# Designing a nanobody against an Rha family regulator

The target is an Rha family transcriptional regulator from Enterobacterales, possibly a single domain of it. The site takes in a helical stretch rich in acidic residues, a neighbouring loop and the start of the chain. All structures and binding effects here are computed, not measured.

Target sequence: MQSTTKSLLDDQLVDMKFIVNYSGMTDKWFYKLMKLNRFPKGIKLGSNRRWFKSEVEAWFQERVDESPK

Starting nanobody: QVQLVESGGGLVQAEGSLRLSCLVSGDAGRILSMGWYRQAPGKQREFVARIFGETLIEYADSVRGRFTISKDNSKKTLYLQMGSLQPEDTAVYYCRLRSYTVYWGQGTQVTVSS

The predicted pose of the binder on its target:
Amino acid sequence: MQSTTKSLLDDQLVDMKFIVNYSGMTDKWFYKLMKLNRFPKGIKLGSNRRWFKSEVEAWFQERVDESPK
Amino acid sequence: QVQLVESGGGLVQAEGSLRLSCLVSGDAGRILSMGWYRQAPGKQREFVARIFGETLIEYADSVRGRFTISKDNSKKTLYLQMGSLQPEDTAVYYCRLRSYTVYWGQGTQVTVSS
């Protein structure tokens, strides 16, 4: 079930560079996860790929919530 | 404004099956993930299964191959089909929805007898 909300005024598109800089992981690592269907594929805009910032943050937050001490 | 109501729990013999349902009511806005967690007596709540977005499905290793998560957008319902149930699967199962905030259901008890 997916819907949009207008209350997320800062929900903008980010690219792989943003994700890499935020996480400290490599782009190759994320592309591998996408192939394995373990990281969201985002949206294609022409030859470029973008993700909603909230989607990326949620993906990381799920990992934070589940990380052992 | 969002409510999650789980159903379908109960008592089942080992190797049995159950299907849990979670009805989403109210306006959730942008739903980023939906999933199931469980908490056995004396243990911390643990992740069971999740649909991230529409197509990214993840399972805990302990349930992979035995449980199947799915959803029906027209019925606003998340499902967990549980097969090959073992006594270790005994727990309260919680529906969880992440939008810009997280919502939890009240839980449904699953008890697997040996």

Residues are numbered sequentially along each chain, not by an antibody scheme. Edits are always to the binder. Each variant is built on and compared with the reference, the best design so far.

## 1. Glycine 29 to histidine

Is this CDR1 edit likely to harm binding?

Prediction: No, it is likely neutral. Gly29 has no steady target contact, and histidine only grazes target Thr4, while binder Leu32 loses contact with target Ser54. The position appears peripheral, and the starting design remains the reference.

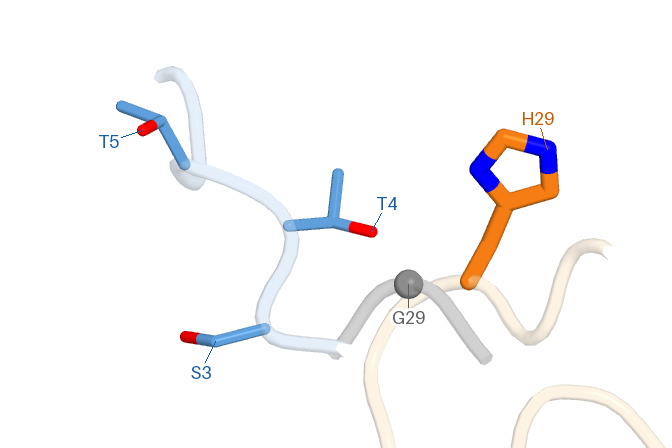
Glycine 29 to histidine near target Ser3, Thr4 and Thr5, with the old side chain gray, the new one orange and target residues blue. Dashes in these pictures mark polar contacts in a single prediction; only those that persist from model to model count as bonds in the text.

## 2. Glycine 53 to tyrosine

Does this CDR2 variant bind more tightly or more loosely than the reference?

Prediction: More loosely, so glycine stays. Gly53 makes no steady contact, and the tyrosine variant cannot be placed reliably on the target. Contacts offer no explanation, though the loop may need glycine's small size or flexibility.

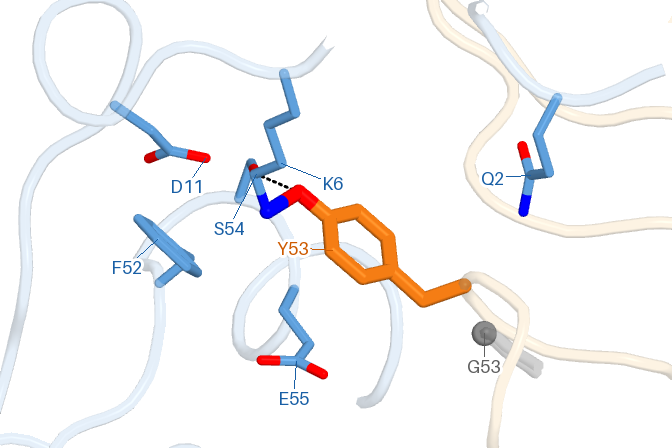
Glycine 53 to tyrosine, with target Gln2, Lys6, Asp11, Phe52, Ser54 and Glu55.

## 3. Leucine 56 to isoleucine

What does this CDR2 edit mean for binding?

Prediction: Enhanced binding, making this the new reference. Leucine lies against target Arg38, Phe39 and Pro40. Isoleucine keeps all three and adds Asn37, to which binder Thr55 gains a hydrogen bond, although binder Leu32 loses target Ser54. Branching nearer the backbone probably fits this loop better while keeping the same hydrophobic bulk.

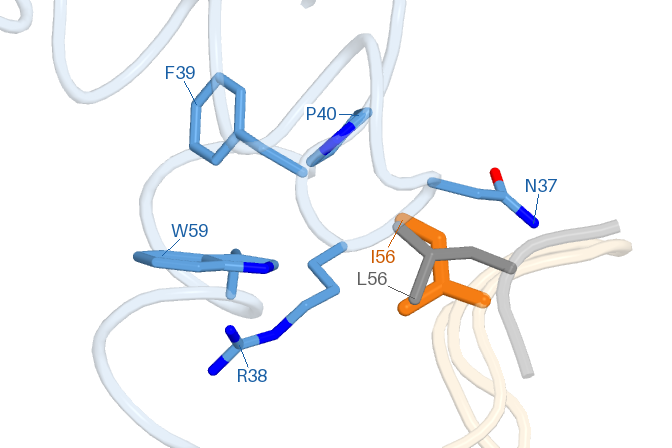
Leucine 56 to isoleucine beside target Asn37, Arg38, Phe39, Pro40 and Trp59.

## 4. Phenylalanine 52 to threonine

Does this CDR2 edit improve affinity?

Prediction: No, affinity drops sharply, and phenylalanine stays. Its ring nestles among target Pro40, Glu55, Ala58, Trp59 and Glu62, whereas threonine yields no dependable binding pose. A small polar side chain presumably leaves this largely nonpolar patch uncovered.

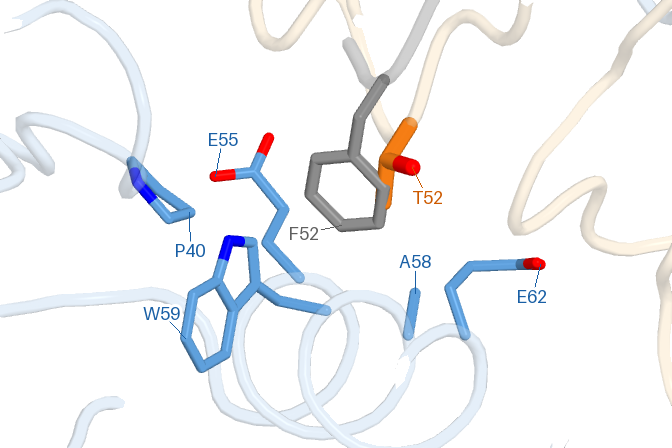
Phenylalanine 52 to threonine among target Pro40, Glu55, Ala58, Trp59 and Glu62.

## 5. Glutamate 58 to tyrosine

Would you keep this CDR2 variant or drop it?

Prediction: Drop it; binding suffers. Glutamate forms a salt bridge with target Arg63. Tyrosine instead rests against target Arg38 and Arg63 and hydrogen-bonds to Trp59 and the Arg38 backbone, while binder Tyr37 loses its hydrogen bond to target Glu66. The new contacts apparently do not repay the lost charge pair.

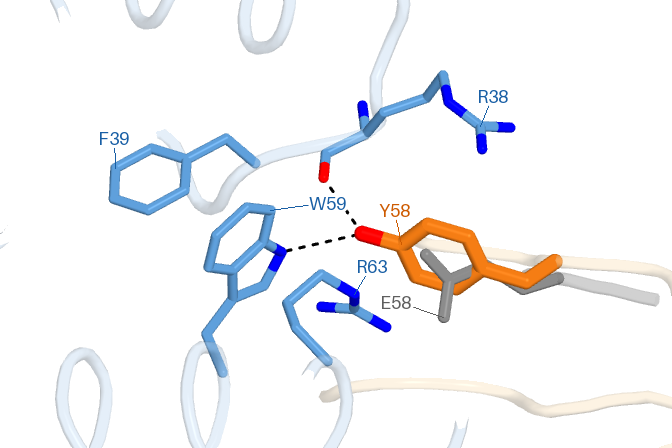
Glutamate 58 to tyrosine, with target Arg38, Phe39, Trp59 and Arg63.

## 6. Threonine 101 to glutamate

Is this CDR3 edit likely to be harmful?

Prediction: No, it is likely neutral, and it is not carried forward. Neither side chain touches the target steadily, so the added charge probably faces solvent.

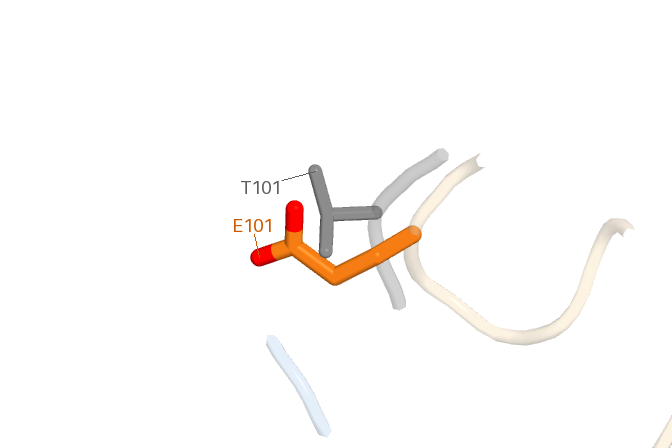
Threonine 101 to glutamate, with no target residue close enough to draw.

## 7. Leucine 32 to isoleucine

Does this CDR1 variant hold the target more tightly or more loosely than the reference?

Prediction: More loosely, so leucine stays. Both isomers touch target Ala58, but with isoleucine, binder Arg98 loses its own contact with that alanine. The altered branching may disturb how CDR1 and CDR3 sit together on the helix.

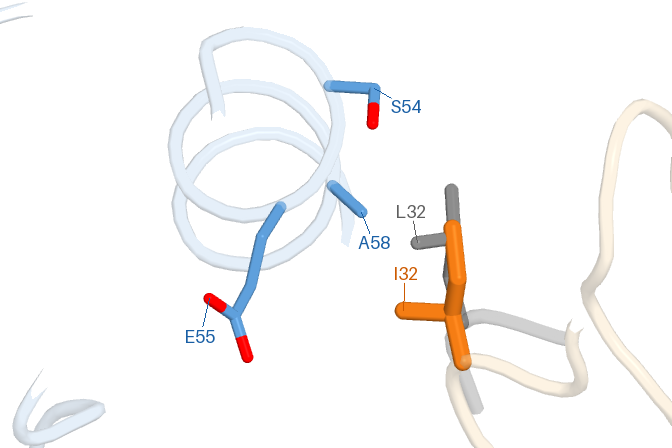
Leucine 32 to isoleucine beside target Ser54, Glu55 and Ala58.

## 8. Glycine 29 to arginine

How would you summarise this edit's effect on binding?

Prediction: Essentially unaltered binding, and the reference stands. In this reference, glycine just brushes target Thr4, while arginine hydrogen-bonds to target Thr5. An exposed hydrogen bond competes with water and may be worth little.

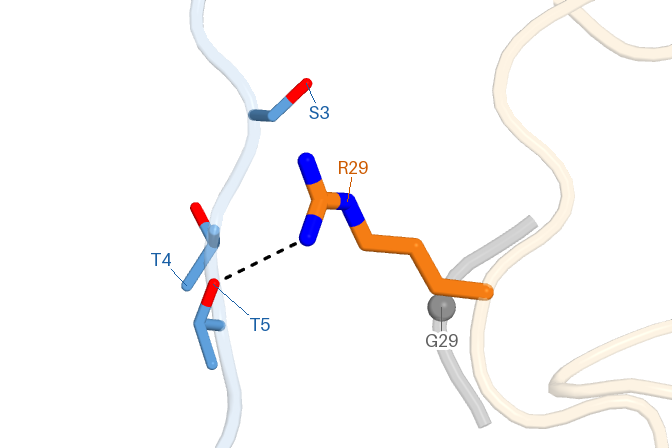
Glycine 29 to arginine near target Ser3, Thr4 and Thr5.

## 9. Phenylalanine 52 to isoleucine

Does affinity improve with this edit?

Prediction: No, it falls steeply, and the edit is discarded. The ring's packing around target Ala58 and Trp59 gives way to a complex that cannot be modelled with confidence. Isoleucine is hydrophobic, so the failure suggests that size and shape matter too.

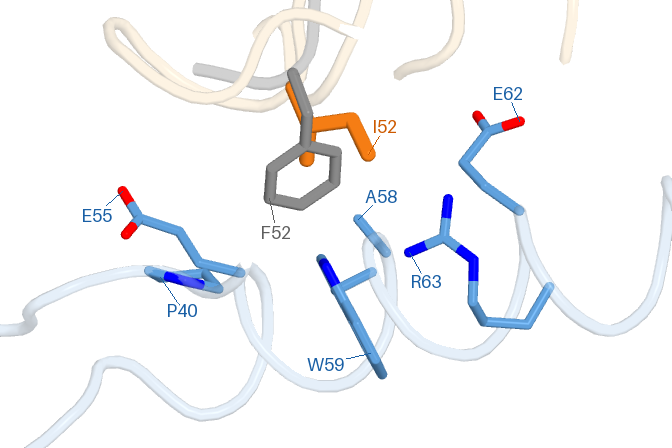
Phenylalanine 52 to isoleucine among target Pro40, Glu55, Ala58, Trp59, Glu62 and Arg63.

## 10. Isoleucine 31 to asparagine, methionine 34 to isoleucine and glutamate 58 to glutamine

Would you keep or drop this variant, edited in both CDR1 and CDR2?

Prediction: Drop it; binding suffers. Asn31 gives up isoleucine's contact with target Met1, and position 34 has no steady contact before or after. Gln58 trades the salt bridge with target Arg63 for a hydrogen bond. Binder Ser33 and Tyr37 also lose hydrogen bonds to target Glu62 and Glu66, respectively. Lost packing and lost charge could both contribute, but no single edit can be blamed.

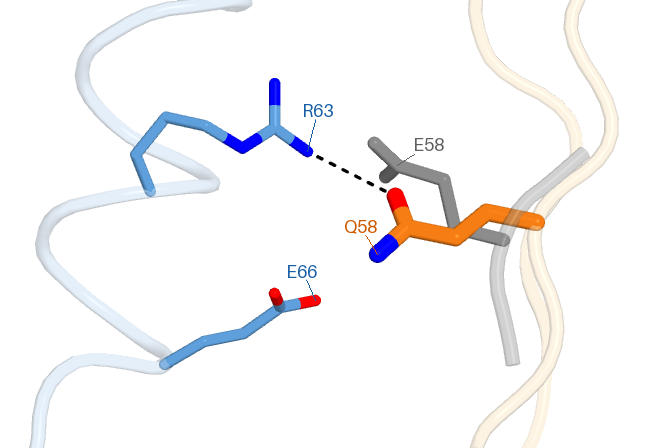
Glutamate 58 to glutamine, with target Arg63 and Glu66.

## 11. Serine 33 to alanine

Is binding likely to suffer from this CDR1 edit?

Prediction: No, it likely benefits, and this becomes the reference. Serine hydrogen-bonds to target Glu62, whereas alanine simply sits against it. Binder Tyr37 also loses its hydrogen bond to target Glu66. A snug methyl group may serve better than a hydroxyl that must shed water, especially as binder arginines already pair with that Glu62.

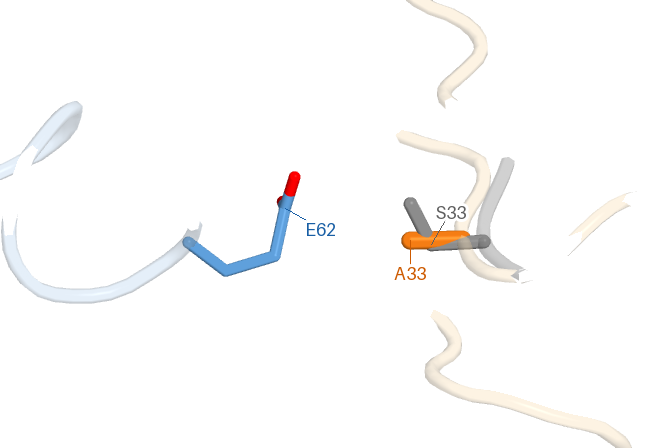
Serine 33 to alanine beside target Glu62.

## 12. Phenylalanine 52 to leucine

Is this variant a tighter or a looser binder than the reference?

Prediction: Much looser, so phenylalanine stays. Leucine keeps target Trp59 and Glu62 but loses Pro40, Glu55 and Ala58. Binder Ile56 slips off target Asn37, although binder Tyr37 regains its bond to target Glu66. Like threonine and isoleucine, leucine seems unable to cover the patch as a broad, flat ring does.

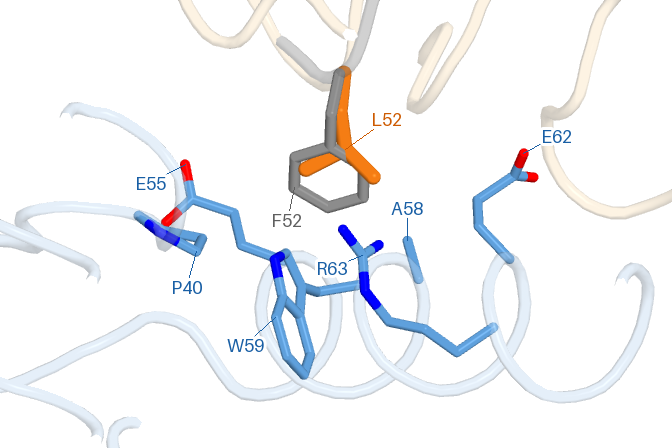
Phenylalanine 52 to leucine among target Pro40, Glu55, Ala58, Trp59, Glu62 and Arg63.

## 13. Threonine 55 to tyrosine, glutamate 58 to arginine and tyrosine 100 to glutamate

What is the combined consequence of these CDR2 and CDR3 edits?

Prediction: Enhanced binding, and all three enter the reference. Tyr55 leans on target Asn37, replacing a backbone hydrogen bond. Arg58 switches the salt bridge from target Arg63 to Glu66, and lies against Arg63 despite their like charges. Glu100 gives up tyrosine's contact with target Lys6. Elsewhere, binder Arg96 packs closer to target Asp65, while binder Arg50 lets go of target Glu62. The new charge pair and aromatic packing may outweigh the losses, but their shares cannot be separated.

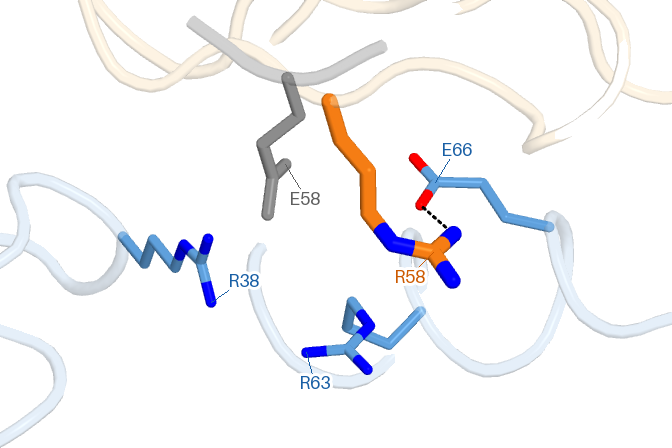
Glutamate 58 to arginine, with target Arg38, Arg63 and Glu66.

## 14. Isoleucine 56 to threonine

Does this edit raise affinity for the target?

Prediction: No, affinity drops greatly, and isoleucine stays. It spans the target loop from Asn37 to Pro40, whereas threonine leaves the pose uncertain. Both branch next to the backbone, so branching alone seems insufficient without the nonpolar bulk of isoleucine or leucine.

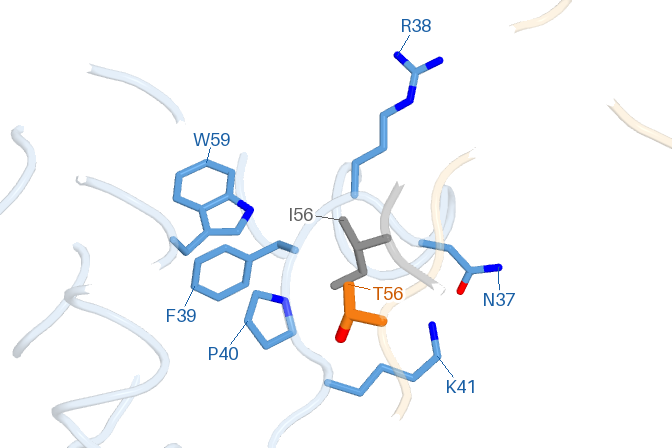
Isoleucine 56 to threonine beside target Asn37, Arg38, Phe39, Pro40, Lys41 and Trp59.

## 15. Isoleucine 31 to valine

Is this CDR1 variant one to keep or to drop?

Prediction: Either way; binding hardly shifts, and the reference is unchanged. Isoleucine now touches target Gln2, while valine touches target Met1. The end of the target chain is probably flexible enough to accommodate both.

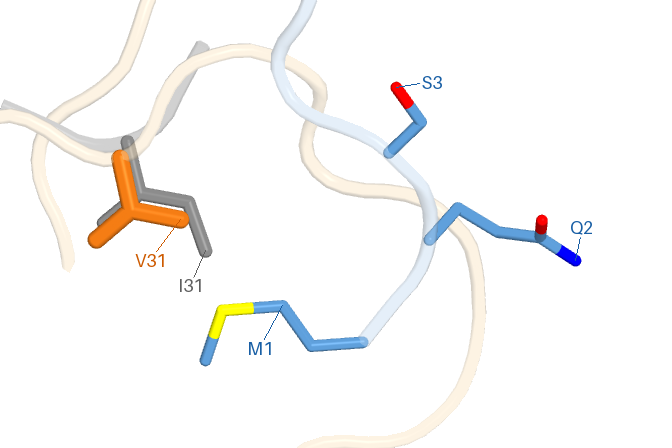
Isoleucine 31 to valine near target Met1, Gln2 and Ser3.

## 16. Alanine 33 to leucine

Is this edit likely to harm binding?

Prediction: Yes, it is likely very harmful, so alanine stays. Leucine still touches target Glu62, and binder Arg50 regains its salt bridge there. However, binder Arg30 loses its hydrogen bond to target Ser54, and binder Phe47 and Phe52 part from target Glu66 and Glu62, respectively. Such scattered losses suggest that the larger side chain wedges the surfaces apart.

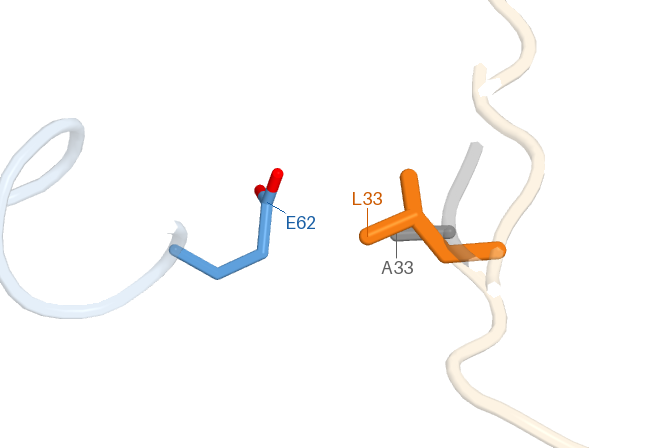
Alanine 33 to leucine beside target Glu62.

## 17. Arginine 58 to histidine

Does this variant bind more tightly or more loosely than the reference?

Prediction: Far more loosely, so arginine stays. Arginine bridges to target Glu66 and lies along Arg63, whereas histidine only skims target Arg38 and Trp59. Binder Arg50 regains packing against target Glu62. Shorter and mostly uncharged, histidine probably cannot supply the salt bridge that arginine or glutamate makes here.

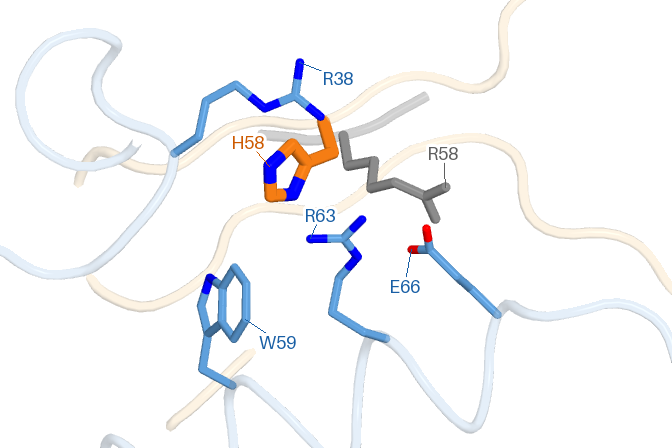
Arginine 58 to histidine, with target Arg38, Trp59, Arg63 and Glu66.

## The final design

The best design overall is variant 13, which carries Ala33, Tyr55, Ile56, Arg58 and Glu100. It is predicted to bind far better than the starting nanobody, with a confidently modelled interface.

Final sequence: QVQLVESGGGLVQAEGSLRLSCLVSGDAGRILAMGWYRQAPGKQREFVARIFGEYIIRYADSVRGRFTISKDNSKKTLYLQMGSLQPEDTAVYYCRLRSETVYWGQGTQVTVSS

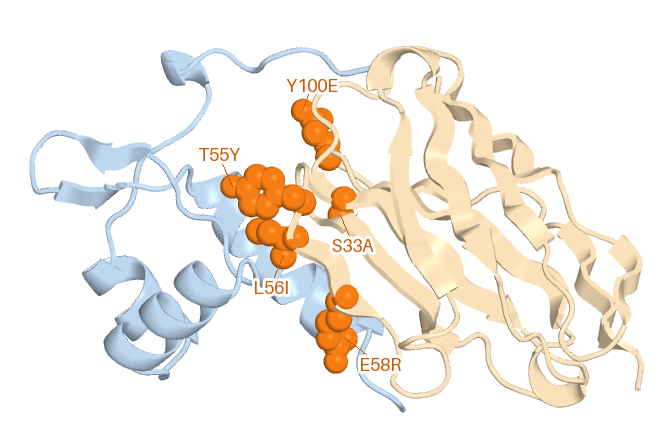
The whole final complex, with the target pale blue, the binder pale orange and side chains that differ from the start as orange spheres.

## What this target wants from a binder

The predictions favor a hydrophobic centre in CDR2: phenylalanine at binder position 52, against target Ala58 and Trp59, and isoleucine at 56, along the loop from Asn37 to Pro40. Nearby, they favor alanine at 33, leucine at 32 and glycine at 53.

Around this centre, the models favor salt bridges. Binder Arg96 and Arg98 pair with target Glu62 and Asp65, Arg50 with target Glu66, and Arg30 with target Asp11, though none of these arginines was varied. At binder position 58, charged side chains appear to suit best, with arginine plus Tyr55 and Glu100 the best combination tried.

The predictions argue against smaller, non-aromatic residues at 52, threonine at 56, bulk at 33 or 53, isoleucine at 32, and tyrosine or histidine at 58. The edits tried at 29 and 101, and valine at 31, make little predicted difference.